Q: The target is A-type ATP synthase subunit F from Thermoplasma acidophilum: MESCITVIGERDVVLGFRLLGIQHTIIAEGKDLLKKFLEVFQNPQCNIIIVSENVKNMMDKRTLRSVEISSKPLVVFIPLPGVREEETIEEMAKRILGIDIGNV

The starting nanobody, numbered sequentially along its chain, is: QVQLQESGGGLVQAGGSLRLSCAASGYTLSIAGTGWYRQAPGKEREFVAAIRSNGSTNYADSVKGRFTISRDNAKNTVYLQMNSLKPEDTAVYYCAALSLGRGSFSLYWGQGTQVTVSS

A: All structures and binding effects discussed here are predictions, not measurements.

Q: Which binds more tightly, the Leu98→Val mutant or the starting design?

A: The mutant is predicted to, and it becomes the best design so far. In CDR3, valine keeps leucine's contacts with target Gly16 and Leu20 and adds Leu19, while binder Phe105 reaches target Ile78. The shorter hydrophobic side chain probably fits more snugly against this helix.

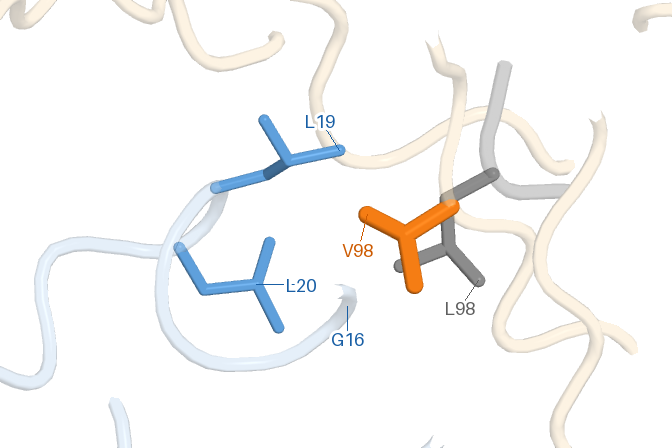
Leu98→Val beside target Gly16, Leu19 and Leu20, with the old side chain gray, the new one orange and target residues blue. Here and below, any dashes link polar atoms that lie close in one sampled model; only those that persist from model to model count as bonds in the text.

Q: After Gly35→Phe + Arg52→Phe + Arg102→Gln, how well does the nanobody bind?

A: Probably far less well. Previously, Gly35 grazed target Leu19, Arg52 hydrogen-bonded to that leucine's backbone, and Arg102 touched target Thr88. The mutant cannot be placed reliably, so crowding by the new rings is only a guess.

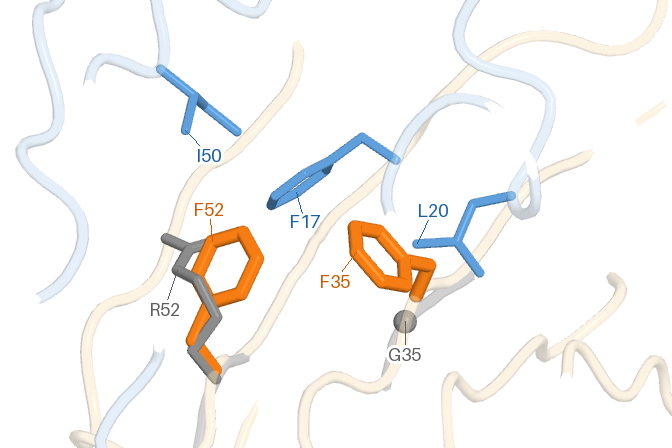
Arg52→Phe and Gly35→Phe with target Phe17, Leu20 and Ile50.

Q: Does Ala97→Val + Leu100→Asn + Arg102→Leu raise affinity?

A: No, predicted affinity falls. Position 97 still only skims target Leu19, while Asn100 gives up target Ile89 and Ile101, and Leu102 gives up Thr88. A polar side chain may suit those isoleucines poorly, though its effect is not isolated.

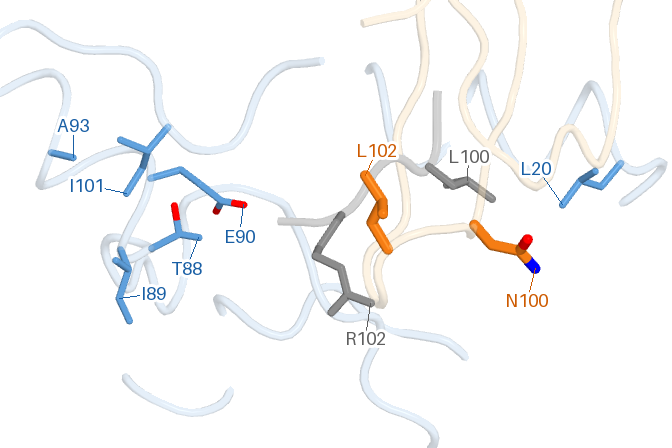
Leu100→Asn and Arg102→Leu with target Thr88, Ile89 and Ile101.

Q: Compare Ser104→Met + Phe105→Ile with the best design so far: which binds more tightly?

A: The existing design, by prediction. Position 104 meets target Pro81 either way. Ile105 stays on target Val13, Gly16 and Phe17, but trades Ile78 for Ile89 and loses a backbone hydrogen bond with Pro79, possibly loosening CDR3.

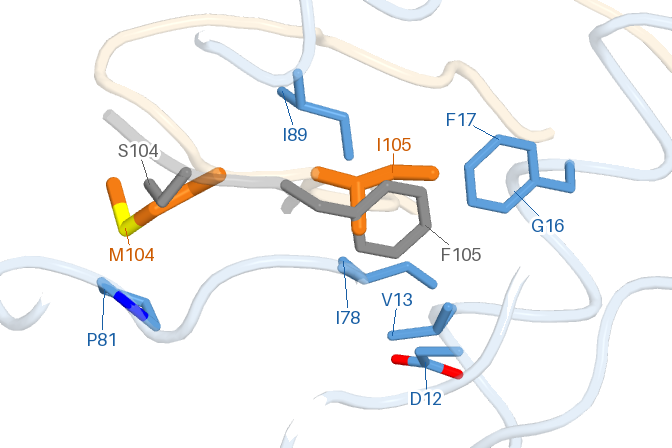
Phe105→Ile and Ser104→Met with target Val13, Phe17, Ile78 and Pro81.

Q: How is binding after Ala96→Leu + Ser104→Leu?

A: Probably much weaker. Leu96 presses on target Leu19, which alanine hardly reached, and position 104 moves from target Pro81 to Ala93 and Leu97. The nanobody shifts, and its Phe105 leaves target Val13 and Gly16. The added bulk may unseat that ring.

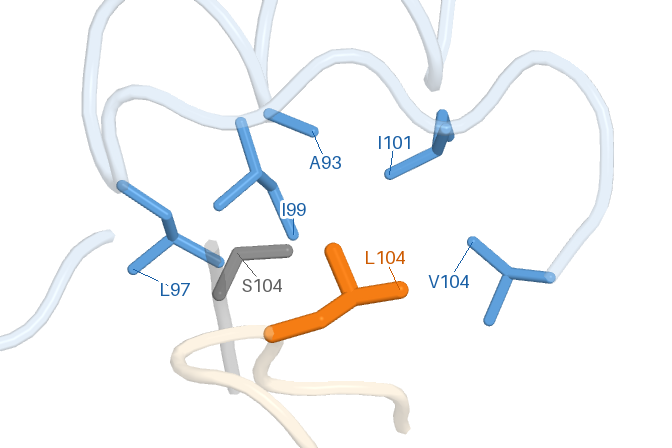
Ser104→Leu with target Ala93 and Leu97.

Q: Is Ala32→Met + Phe105→Val a gain in affinity?

A: No, computed affinity is about unchanged. Val105 retains target Val13 and Phe17 but loses Gly16, Ile78 and the Pro79 bond, and position 32 remains marginal. In a shifted pose, binder Ser30, Asn54 and Leu100 gain contacts that may compensate.

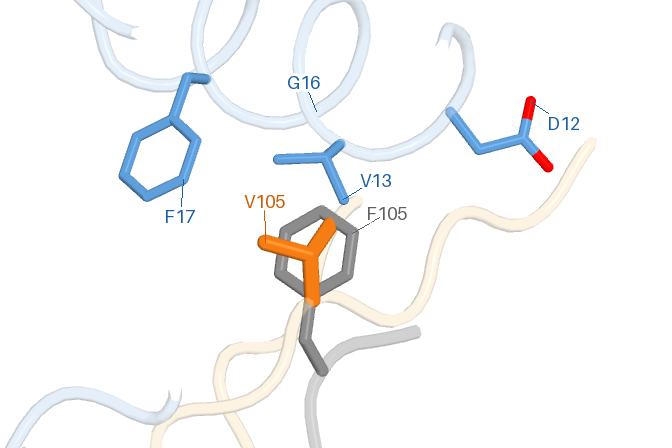
Phe105→Val with target Val13, Gly16 and Phe17.

Q: Which is tighter, Arg52→Thr + Phe105→Trp + Ser106→Asn or the best design so far?

A: The predictions favor the mutant, so all three replacements carry forward. As the pose adjusts, Trp105 keeps target Val13, Gly16 and Phe17, exchanges Ile78 for Leu80 and Pro81, and hydrogen-bonds to the backbones of Pro79 and Gly82. Thr52 stays on target Leu20 without arginine's bond to Leu19, and Asn106 is peripheral. Tryptophan's broad ring and NH donor plausibly bridge helix and loop, but the replacements are not separated here.

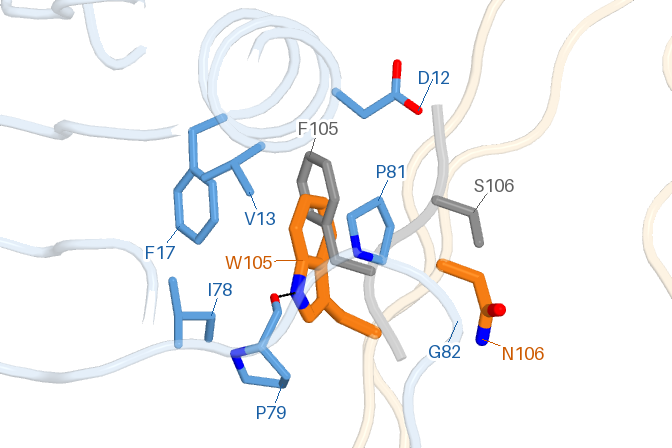
Phe105→Trp and Ser106→Asn with target Phe17, Pro79, Pro81 and Gly82.

Q: After Val98→Leu + Trp105→Phe, how well does it bind?

A: Probably less well. The pose moves, Leu98 loses target Leu19, and Phe105 loses the target's Pro79 to Gly82 stretch while picking up Asp12 and Ile78. This double reversal is consistent with both earlier gains.

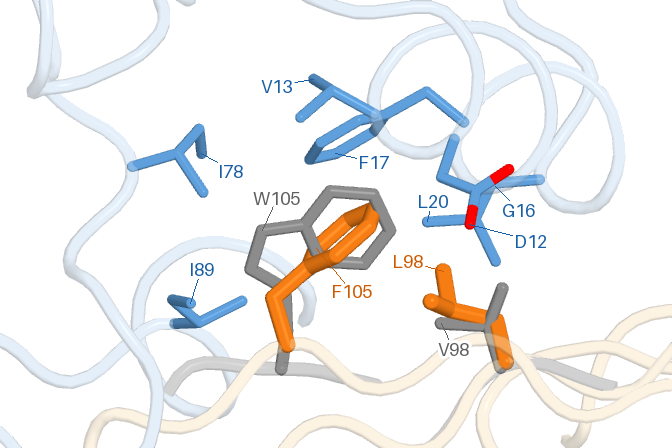
Trp105→Phe and Val98→Leu with target Val13, Phe17, Leu20 and Ile78.

Q: Does Gly33→Leu + Gly103→Asn + Ser104→Ile improve affinity?

A: No, modelled affinity drops sharply. Asn103 keeps glycine's backbone bond with target Glu85 and adds a hydrogen bond to Arg84, and Ile104 leans further into that loop. However, Leu33 settles on target Leu20 while binder Thr52 loses it, and binder Phe47 and Asn58 release target Arg18 and Gln23. Crowding at the helix or lost glycine flexibility may outweigh the gains.

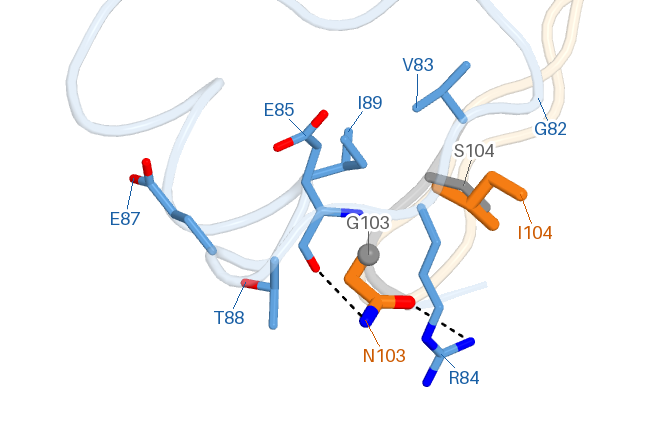
Gly103→Asn and Ser104→Ile with target Val83, Arg84 and Glu85.

Q: Set Thr34→Leu + Ile51→Trp + Trp105→Val against the best design so far: which holds on better?

A: The existing design is expected to. The nanobody repositions, taking residues 34 and 51 from the edge of target Leu19 toward target Val104. Binder Val105 touches target Val13, Phe17 and Ile89 but lacks tryptophan's hydrogen bonds to the loop, a likely part of the cost.

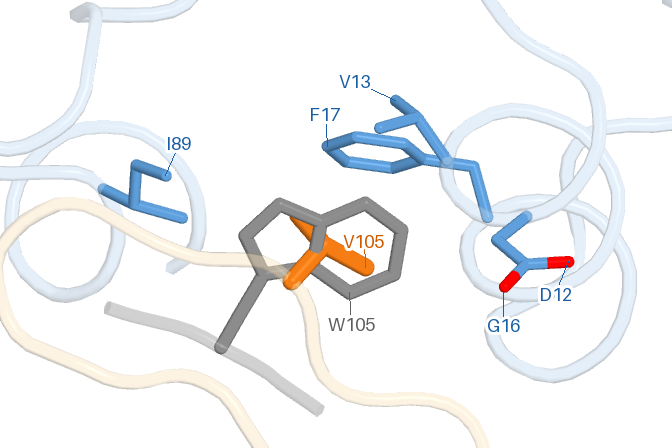
Trp105→Val with target Val13, Phe17 and Ile89.

Q: How well does it bind with Leu29→Phe alone?

A: Probably about as well as before. Leucine at this CDR1 position had no stable contact, whereas phenylalanine forms a backbone hydrogen bond with target Gly102. Losses elsewhere, including binder Asn58's bond to target Gln23, may offset that.

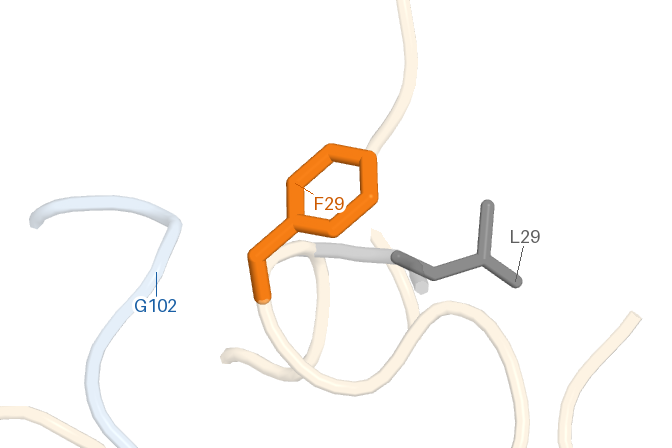
Leu29→Phe with target Gly102.

Q: Does Thr34→Leu + Leu107→Phe strengthen binding?

A: No, it is predicted to weaken it. Position 34 still only brushes target Leu19. Phe107 keeps target Gly16 and Pro81 and swaps Asp12 for Leu15 and Leu19, while binder Asn58 loses its hydrogen bond to target Gln23. These contacts do not clearly explain the decline.

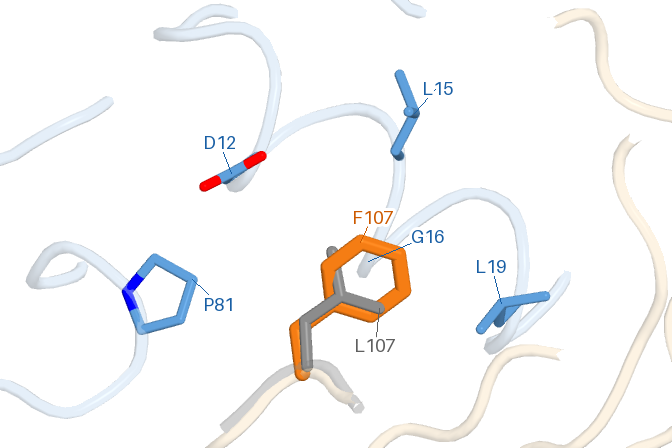
Leu107→Phe with target Asp12, Leu15, Leu19 and Pro81.

Q: Which binds more tightly, Leu29→Ser + Asn54→Gly + Asn106→Ser or the best design so far?

A: Neither; their predictions look equivalent. Ser29 and Ser106 gain hydrogen bonds to target Gly102 and Glu85, respectively, and position 54 still has no lasting partner. Such bonds may do little more than replace bonds to water.

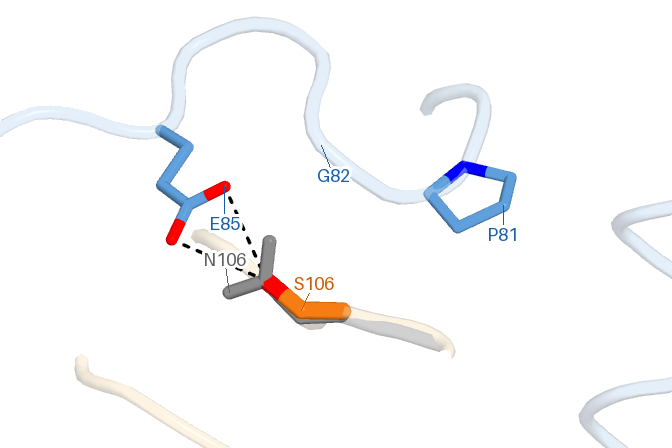
Asn106→Ser with target Pro81, Gly82 and Glu85.

Q: After Leu29→Ser + Gly33→Ala, how does binding look?

A: Probably much the same. Ser29 scarcely reaches the target. Ala33 rests on target Leu19 and Leu20, which glycine only grazed, but binder Thr52 loses Leu20. A methyl group seems to fit, with no evident benefit.

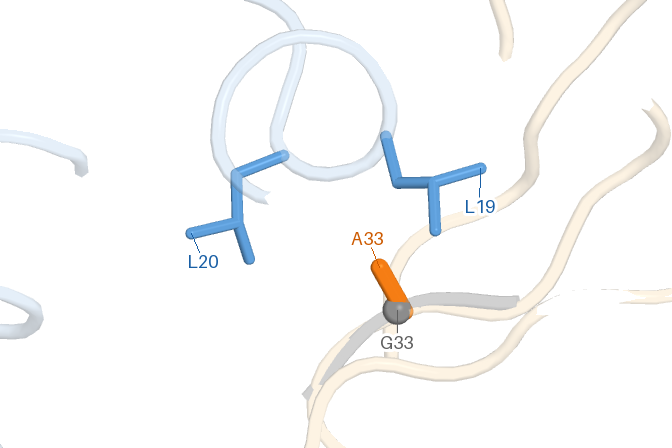
Gly33→Ala with target Leu19 and Leu20.

Q: Is Gly33→Met + Trp105→Tyr an affinity gain?

A: No, a large loss is predicted, and no dependable pose emerges. Methionine may crowd target Leu19 and Leu20, and tyrosine may not reproduce tryptophan's hold on the target loop, but neither can be singled out.

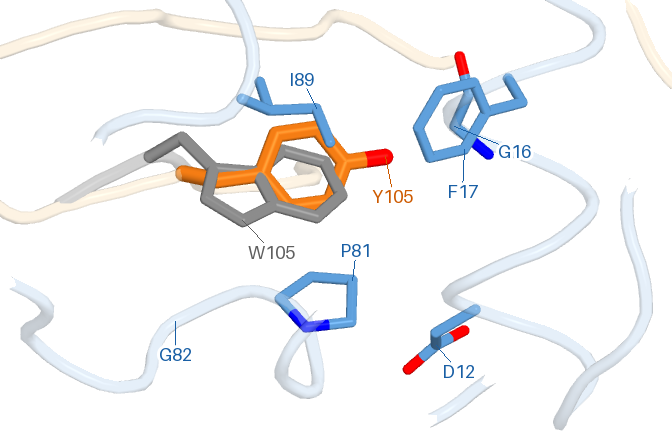
Trp105→Tyr with target Phe17, Pro81 and Gly82.

Q: Compare Leu29→Phe + Leu100→Ile with the best design so far: which is tighter?

A: The mutant, by a slight predicted margin, and both replacements are kept. Leu100 had no persistent contact in the preceding design, while Ile100 lies against target Ile89, Glu90 and Ile101. Binder Asn54 and Arg102 gain hydrogen bonds to the target backbone at Gly98 and Ile89. Phe29 makes only glancing contact and changed little alone, so the branched isoleucine is the likelier contributor.

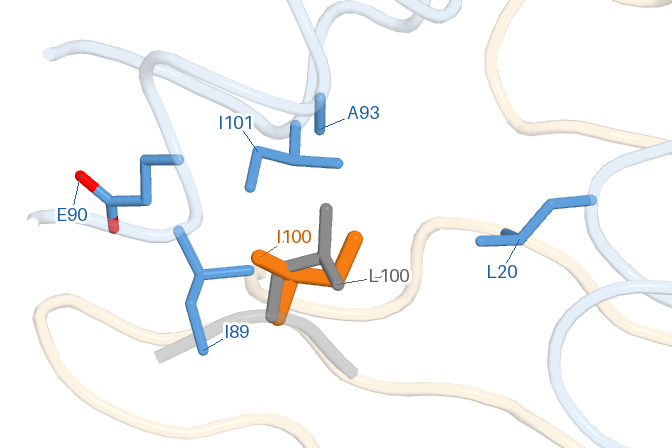
Leu100→Ile with target Ile89, Glu90 and Ile101.

Q: Which design is best overall?

A: The one carrying Leu29→Phe + Arg52→Thr + Leu98→Val + Leu100→Ile + Phe105→Trp + Ser106→Asn. It is predicted to bind far better than the start, with a confidently modelled interface.

Its sequence is: QVQLQESGGGLVQAGGSLRLSCAASGYTFSIAGTGWYRQAPGKEREFVAAITSNGSTNYADSVKGRFTISRDNAKNTVYLQMNSLKPEDTAVYYCAAVSIGRGSWNLYWGQGTQVTVSS

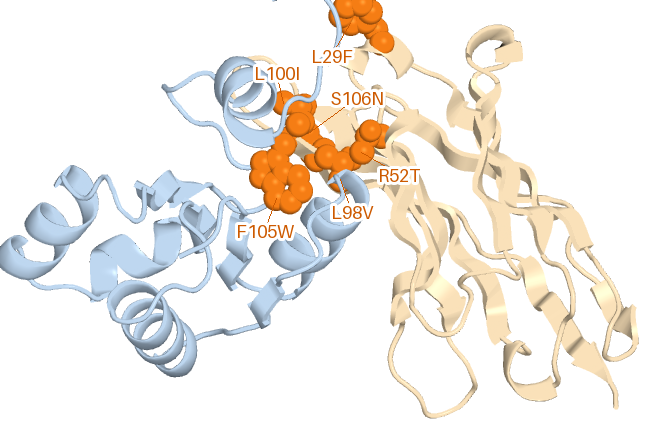
The final complex, with the target pale blue, the binder pale orange and side chains that differ from the start as orange spheres.

Q: What does this target want from a binder?

A: The predictions favor hydrophobic cover for the target helix from Asp12 to Leu20. Binder Tyr37, Phe47 and Trp109 supply it from the framework, joined by Ala50, Thr52, Leu107 and a compact valine at 98, the only replacement shown to help alone. At 105 they favor tryptophan, which spans the helix and the target's Pro79 to Gly82 loop. At 100 they lean toward a branched hydrophobic residue facing target Ile89 and Ile101.

They disfavor bulk at binder positions 33, 35 and 96, close to target Leu19, and large hydrophobic residues at 104, although all those warnings come from combined replacements. Extra hydrogen bonds at the rim, from binder positions 29 or 106, bring no clear predicted gain.